Designing a nanobody against a carboxyltransferase domain-containing protein

Target, a carboxyltransferase domain-containing protein from Actinomycetes: MVPPRPLTALRVAPGPRADWFSPAAAHALTSTSWTVQPASDRTGVRLGGNALGRRIGDLPSEPTVIGAIQVPPDGQPIVLGPDAGVSGGYPVLAVVLDADVDALAQVRPGEQVRFRWA

Starting nanobody: QVQLVESGGGLVQPGGSLRLSCAASGSGFGEYTMGWYRQAPGKQRELVAHINFVGETEYADSVKGRFTISRDNAKNTVYLQMNSLKPEDTAVYYCNERRYSLDYSRRRLKPGPDSWGQGTQVTVSS

Predicted structure:
């Protein structure tokens, strides 16, 4: 019998487009328990929860990093994985710290993920 | 580039109070974790308190209940209210902004380099 994995808050730093989000959205990122969605894979961990509000507008494509938390128009974050493309067009609210990124490879659909600001 | 300037240090008797201020200038204030560190002679610099950009705080055990960190994003300033001061609080106090950089070649966020102020001396003398 394998005991349940304890929920550990993954540490995040502000992303390059954190200014596209209100303080309420930044707070909601860390106050929500996010459910890992079935469509998650090595390109990204897709999260379901309290939708994050974001600025409306065109965003030029920008380089990506592993652990970037992108927020599409539906407000449901995607945490970029190792197979993610080198550029993307969704605003990045936050980035998971390097020391915490490998924990994302261990999450499974239906599990909970939480974040905390570093 | 963010520049940090501390003020409010000085000489105070045990049990006294001081309020340190750290004025930040440049872009990026309010988006990063800010903190106060201190360094006594012959010791390594240690964390005193930090506050993230949503206002969540953390304190060293040695100062809990006596020190309060706060921020005023409209003034780009972080404060440390120090009450019930003790001789062991004697140190140079440094304001810090924890910084991270995007390493696109490794596609990872990594720490550093932080921004540091020049320090302000606090002396608690009986």
């Amino acid at each position: 019998m394998v005991p349940p994995r304890p929920l550990t808050a993954l540490r995040v730093a502000p992303g390059p487009r954190a200014d596209w989000f209100s303080p309420a959205a930044a707070h909601a990122l860390t106050s929500t328990s996010w459910t890992v969605q079935p469509a998650s894979d090595r390109t990204g961990v897709r999260l379901g929860g309290n939708a994050l509000g974001r600025r409306i507008g065109d965003l030029p494509s920008e380089p990506t990093v592993i652990g970037a938390i992108q927020v599409p128009p539906d407000g449901q974050p995607i945490v970029l994985g190792p197979d993610a493309g080198v550029s993307g067009g969704y605003p990045v609210l936050a980035v998971v710290l390097d020391a915490d990124v490998d924990a994302l490879a261990q999450v499974r659909p239906g599990e909970q993920v939480r974040f905390r600001w570093a | 580039q963010v520049q940090l300037v501390e003020s409010g240090g000085g000489l105070v008797q045990p049990g006294g109070s001081l309020r340190l201020s750290c004025a930040a200038s440049g872009s990026g204030f309010g988006e990063y974790t800010m903190g106060w560190y201190r360094q006594a002679p012959g010791k390594q610099r240690e964390l005193v308190a930090h506050i993230n950009f949503v206002g969540e705080t953390e304190y060293a055990d040695s100062v809990k209940g006596r020190f309060t960190i706060s921020r005023d994003n409209a003034k780009n300033t972080v404060y440390l209210q120090m009450n019930s001061l003790k001789p062991e609080d004697t140190a140079v106090y440094y304001c810090n902004e924890r910084r991270y950089s995007l390493d696109y070649s490794r596609r990872r966020l990594k720490p550093g380099p932080d921004s540091w102020g020049q320090g302000t001396q606090v002396t608690v003398s009986s």

The target site is largely nonpolar. It includes a patch around Pro14, Ala26 and Trp117, strand residues near Val95, loops around Ile66 and Ala84, and the acidic pair Asp98 and Asp102. Each chain is numbered sequentially, without an antibody scheme, and mutations always refer to the binder. All structures and changes in binding here are computed; none is measured. Each round mutates the running best, initially the starting nanobody, and is compared with it.

Round 1 makes F53W and R98L, and the pair is predicted to be neutral. In CDR2, the larger Trp53 keeps the phenylalanine's contacts with target Pro14, Ala26 and Trp117 and adds Ala18. In CDR3, Leu98 gives up a faint contact with target Ala118. Neither mutation is kept.

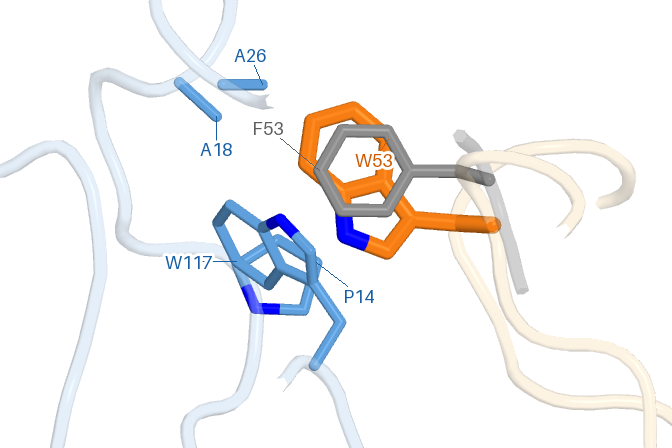
F53W beside target Pro14, Ala18, Ala26 and Trp117, with the old side chain gray, the new one orange and target residues blue. Throughout, dashed lines are the polar contacts of just the one model drawn; the description keeps to bonds found in a majority of the models.

Round 2 combines E31I, L102I, R106A and L109V, leaving predicted binding about the same. Ile31 in CDR1 settles against target Pro14 and Trp117, where glutamate only grazed the proline. In CDR3, Ile102 keeps leucine's contacts, position 106 stays clear of the target, and the shorter Val109 holds target Val95 but loses Leu97. Gains and losses may cancel, and the starting design stays.

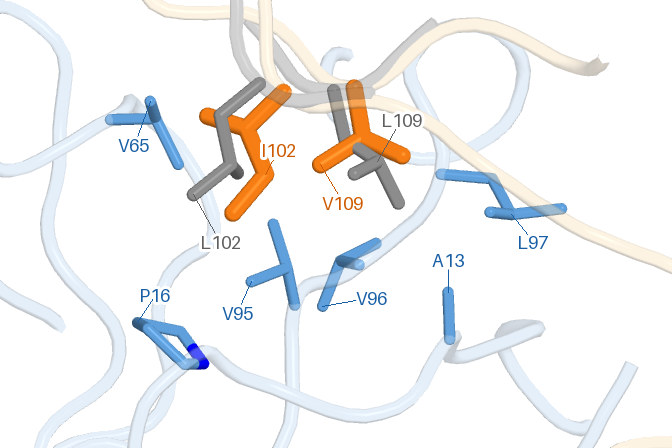
L109V and L102I near target Pro16, Val65, Val95 and Leu97.

Round 3, E31S with Y104F, is also neutral in silico and is set aside. Ser31 only brushes the target. Tyr104 in CDR3 lay against target Pro63, Thr64 and Val65, whereas Phe104 makes no lasting contact, which suggests that this packing contributes little.

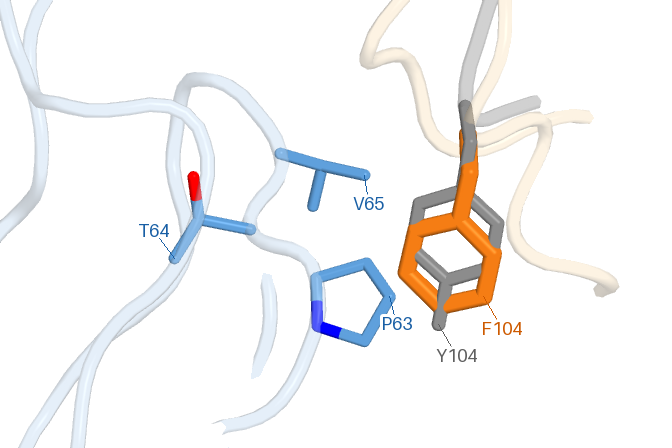
Y104F near target Pro63, Thr64 and Val65.

Round 4 brings E31L and N52W, with no appreciable change in predicted binding. Leu31 rests on target Pro14. In CDR2, Asn52 leaned on target Trp117, while Trp52 covers both Trp117 and Ala118 and hydrogen-bonds to their backbone. More contact does not guarantee a better prediction, and neither mutation is retained.

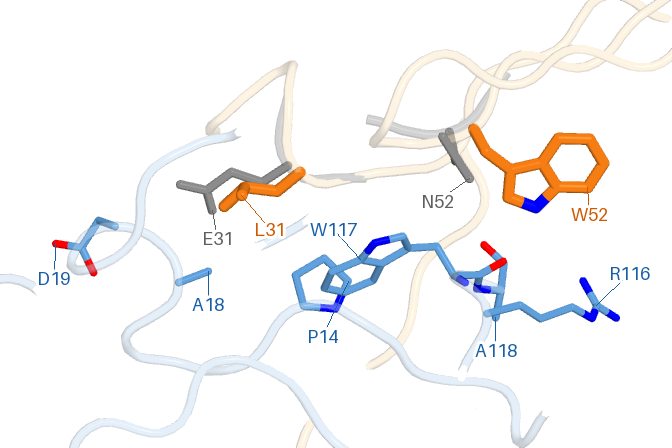
N52W and E31L near target Pro14, Trp117 and Ala118.

Round 5 pairs V54Y with D103E, and the result is predicted to be neutral. Val54 in CDR2 touched target Trp117; Tyr54 also reaches Pro14, Ala18, Ala26 and Leu93, hydrogen-bonding to the Leu93 backbone. However, the pose shifts, binder Thr33 loses its hydrogen bond to the target Ala118 backbone, and Glu103 in CDR3 sits near the like-charged target Asp98. These costs may offset the new packing. The starting design remains the running best.

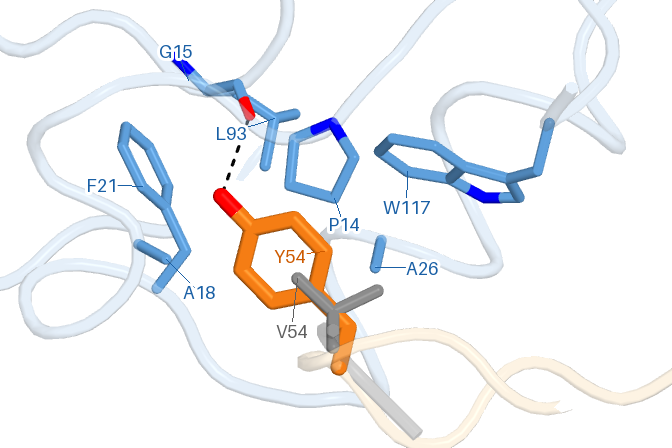
V54Y near target Pro14, Ala18, Ala26, Leu93 and Trp117, with the old binder laid onto the new pose.

Round 6 makes E31V and R107I, a combination predicted to be strongly deleterious, so it is dropped. The variant cannot be placed reliably on the target. Arg107 in CDR3 lay along target Ile66, paired with its backbone and hydrogen-bonded to the Ala84 backbone. Isoleucine has no polar tip to offer, and since similar residues were tolerated at position 31, R107I is the likelier cause.

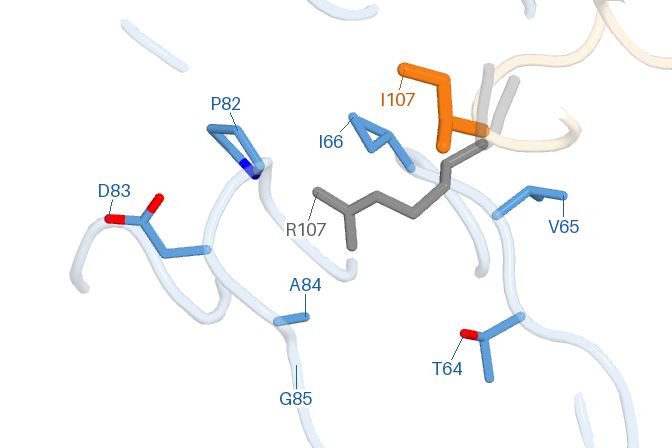
R107I near target Thr64, Ile66, Pro82 and Ala84.

With R98N, L102V, R108N and L109P, round 7 yields a far poorer predicted binder with no trustworthy pose, and it is discarded. Arg108 in CDR3 formed salt bridges with target Asp98 and Asp102, which neutral asparagine cannot do. Leu109 lay against target Val95 and Leu97, and proline there would constrain the loop. Any of these mutations could contribute.

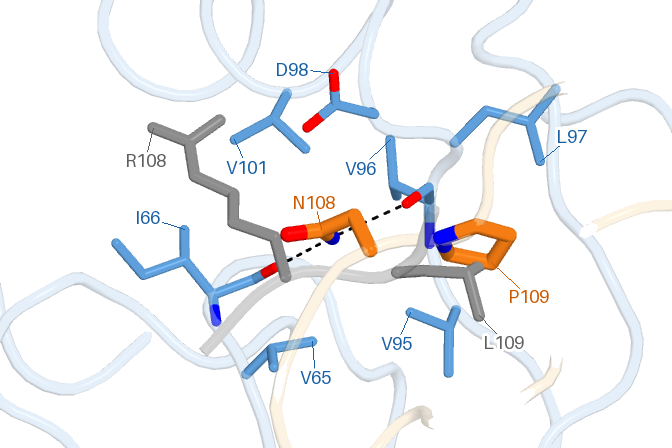
R108N and L109P near target Val95, Leu97, Asp98 and Val101.

Round 8 tries E56Q and R107Y, which underperform badly in silico and are not kept. Again no dependable pose emerges. Glu56 in CDR2 only skimmed target Thr30, so suspicion falls on position 107, where a rigid ring may fit the target loops less well than a flexible arginine.

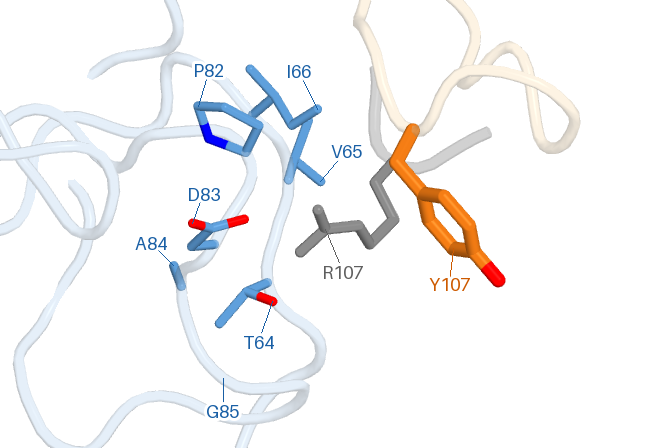
R107Y near target Thr64, Ile66, Pro82 and Ala84.

Round 9 introduces E31Y and N52V, and together they are predicted to be beneficial. Where glutamate hardly met the target, Tyr31 lies against Pro14, Ala18 and Ala26 and hydrogen-bonds to the Ser22 backbone. Val52 touches target Trp117 more lightly than asparagine did. An aromatic ring on a nonpolar patch is a plausible source of the gain, though the mutations are not separated. Both enter the running best.

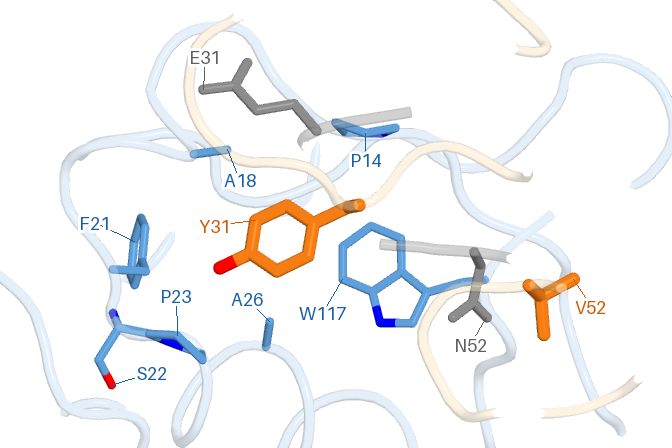
E31Y and N52V near target Pro14, Ala18, Ser22, Ala26 and Trp117.

In round 10, Y104I and R107Q leave predicted binding essentially level. Ile104 loses tyrosine's contacts with target Pro63 and Val65. Gln107 gives up arginine's hydrogen bonds to the backbone of target Pro82 and Ala84, but keeps the Ile66 contacts and bonds to the Thr64 backbone. A flexible, polar side chain can apparently stand in here. The running best is unchanged.

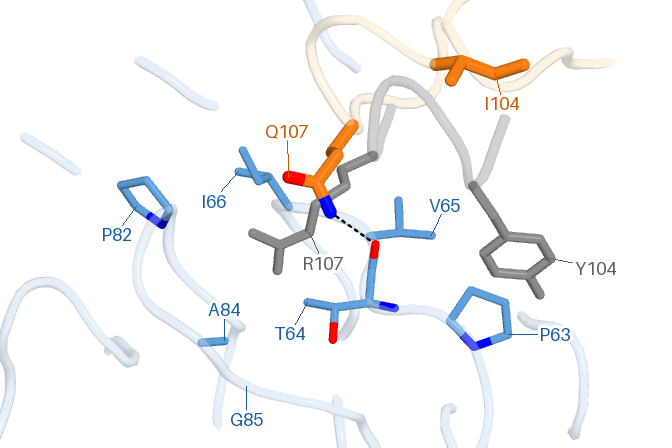
R107Q and Y104I near target Pro63, Thr64, Ile66 and Ala84.

Round 11 makes F29L, Y32R, Y100F and Y104R, giving a better predicted binder. In CDR3, Phe100 keeps tyrosine's contacts with target Ala13, Leu97 and Ala118, nonpolar neighbors that suit a ring without a hydroxyl. Leu29 and Arg32 in CDR1, like Arg104, make no persistent contact, although the old residues all touched the target. Elsewhere, binder Glu56 gains a hydrogen bond to target His27. The contacts do not clearly explain the gain. All four mutations are carried forward.

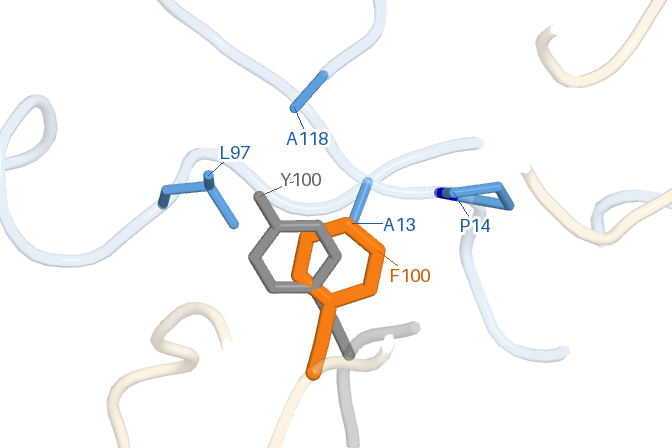
Y100F near target Ala13, Pro14, Leu97 and Ala118.

Round 12 applies Y31W and V54T, and the variant outperforms the running best in silico. Tyr31 had come to rest on target Ala18 and Asp19, whereas Trp31 spans Pro14, Ala18, Phe21, Ala26, Leu93 and Trp117. Thr54 only brushes target Ala26, which valine lay against. The broad indole probably fills the hydrophobic patch better, though its effect is not isolated. This becomes the running best.

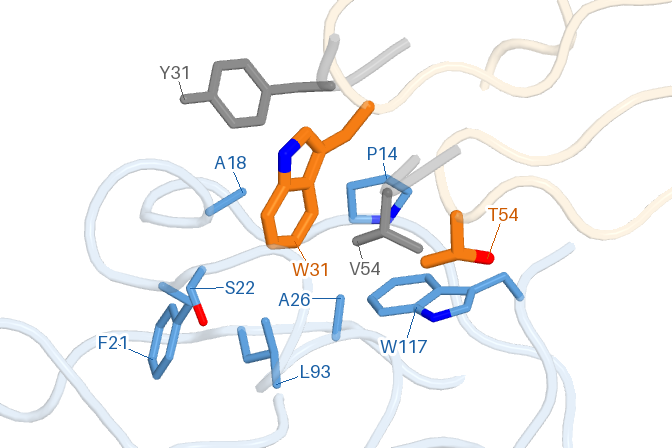
Y31W and V54T near target Pro14, Ala18, Phe21, Ala26, Leu93 and Trp117.

Round 13 combines T33H, F53L, L102Q and R108L, and is predicted to be highly deleterious. Leu108 finds nonpolar contacts with target Ile66 and Val101 but forfeits the salt bridges. His33 and Leu53 both reach target Pro14, while binder Trp31 loses Pro14, Ala18 and Leu93, perhaps through crowding. Gln102 still touches target Val65. Either the lost charge or the disturbed tryptophan could be responsible, and the set is rejected.

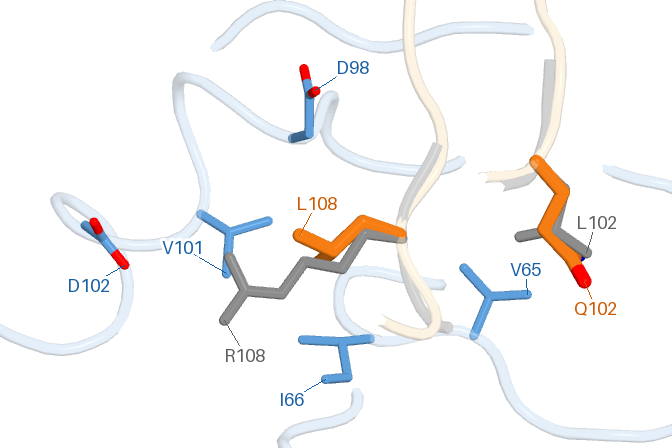
R108L and L102Q near target Val65, Ile66, Asp98, Val101 and Asp102.

Round 14, R98Y with L109E, gives a much poorer predicted binder whose pose is uncertain, and it is dropped. Arg98 rested on target Ala118. Leu109 lay against target Val95 and Leu97 and paired with the Asp98 backbone. Glutamate would put a negative charge on a hydrophobic surface beside an aspartate, a likely penalty, though Tyr98 may contribute.

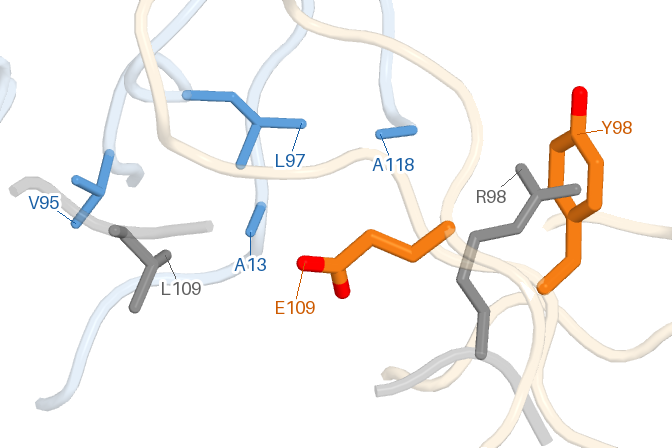
L109E and R98Y near target Val95, Leu97 and Ala118, with the variant laid onto the earlier design's pose.

Round 15 makes T54L and R108Q, which underperform by a wide margin in silico and are not retained. Leu54 makes fuller contact with target Ala26 and His27 than threonine did, but binder Trp31 loses target Trp117. Gln108 still touches target Asp98 but forms no salt bridges, and binder Arg106 loses its own bridge to that aspartate. As in rounds 7 and 13, removing the charge at position 108 accompanies a steep predicted loss.

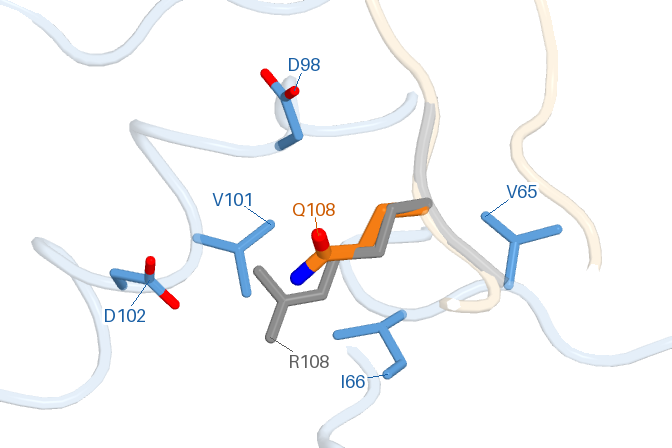
R108Q near target Ile66, Asp98, Val101 and Asp102.

In round 16, F53L and L109T are predicted to be deleterious, though less severely. Leu53 keeps target Trp117 but loses Ala26. Thr109 keeps target Val95 and a hydrogen bond to the Asp98 backbone, but loses Leu97. Valine also lost that contact in the neutral round 2, so threonine's polarity or the missing ring at position 53 may matter more. Neither mutation is kept.

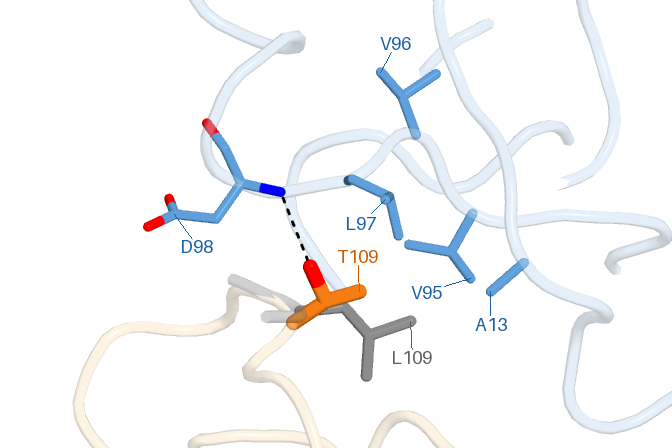
L109T near target Val95, Leu97 and Asp98.

Round 17 pairs F100V with R107H, producing a far poorer predicted binder that is discarded. Val100 still meets target Ala13 and Leu97 but no longer reaches Ala118. His107 preserves the Ile66 contacts, yet loses arginine's hydrogen bonds to target Thr64 and the backbone of Ala84 and Gly85.

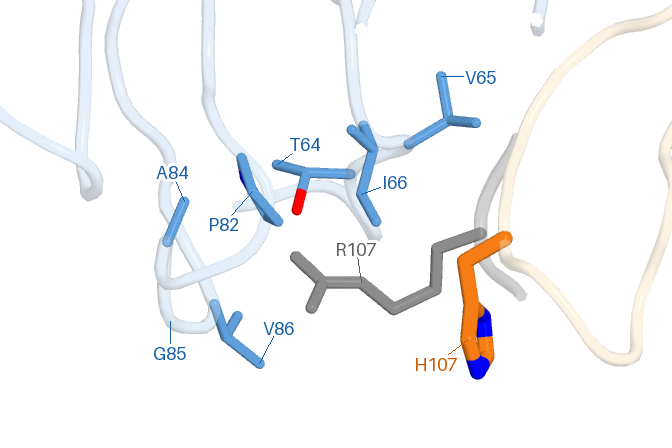
R107H near target Thr64, Ile66, Ala84 and Gly85.

Round 18 makes F100V and R107F, again predicted to be strongly deleterious and again not kept. Phe107 holds target Ile66 but loses the same hydrogen bonds as histidine, and Val100 again falls short of target Ala118. Because this round and the previous one share F100V, the smaller side chain at position 100 could account for much of either loss.

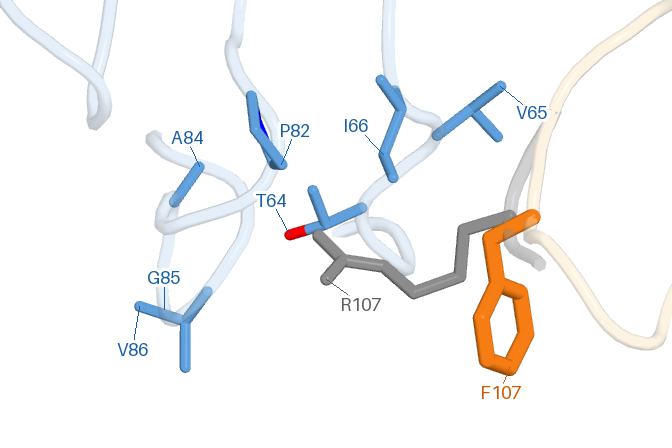
R107F near target Thr64, Ile66, Ala84 and Gly85.

The overall best is the design from round 12, carrying F29L, E31W, Y32R, N52V, V54T, Y100F and Y104R. It is a far better predicted binder than the start, with a confidently modelled interface.

Final nanobody: QVQLVESGGGLVQPGGSLRLSCAASGSGLGWRTMGWYRQAPGKQRELVAHIVFTGETEYADSVKGRFTISRDNAKNTVYLQMNSLKPEDTAVYYCNERRFSLDRSRRRLKPGPDSWGQGTQVTVSS

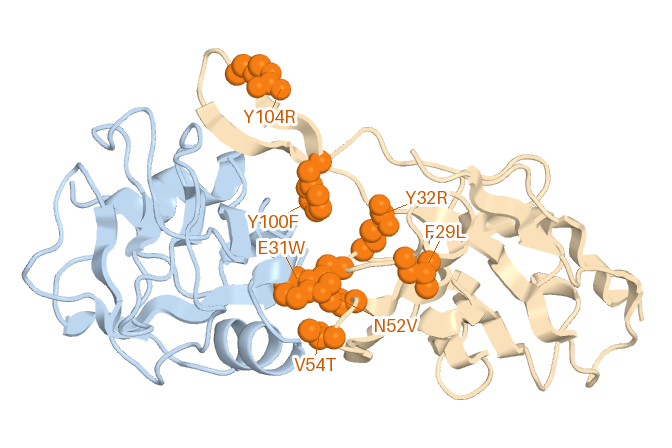
The whole final complex, with the target pale blue, the binder pale orange and side chains that differ from the start as orange spheres.

Since mutations were made in groups, the preferences at single positions are inferences. The predictions favor a large aromatic at binder position 31, ideally tryptophan, to cover the target's hydrophobic patch from Pro14 to Trp117. Beside it, they favor an aromatic at 53 and small residues at 33, 52 and 54, with Thr33 bonding to the target Ala118 backbone. Extra bulk at those three positions brings no predicted gain.

In CDR3, the predictions favor phenylalanine at 100 and a hydrophobic residue such as leucine at 109, facing target Ala13, Val95 and Leu97. Position 107 suits a long, flexible hydrogen-bond donor, with arginine retained and glutamine tolerated, while 108 appears to need arginine's positive charge opposite target Asp98 and Asp102. Position 104 needs no target contact. The changes to avoid, as modelled, are rings or isoleucine at 107, neutral residues at 108, proline or polar residues at 109, and smaller aliphatic replacements for the rings at 53 and 100.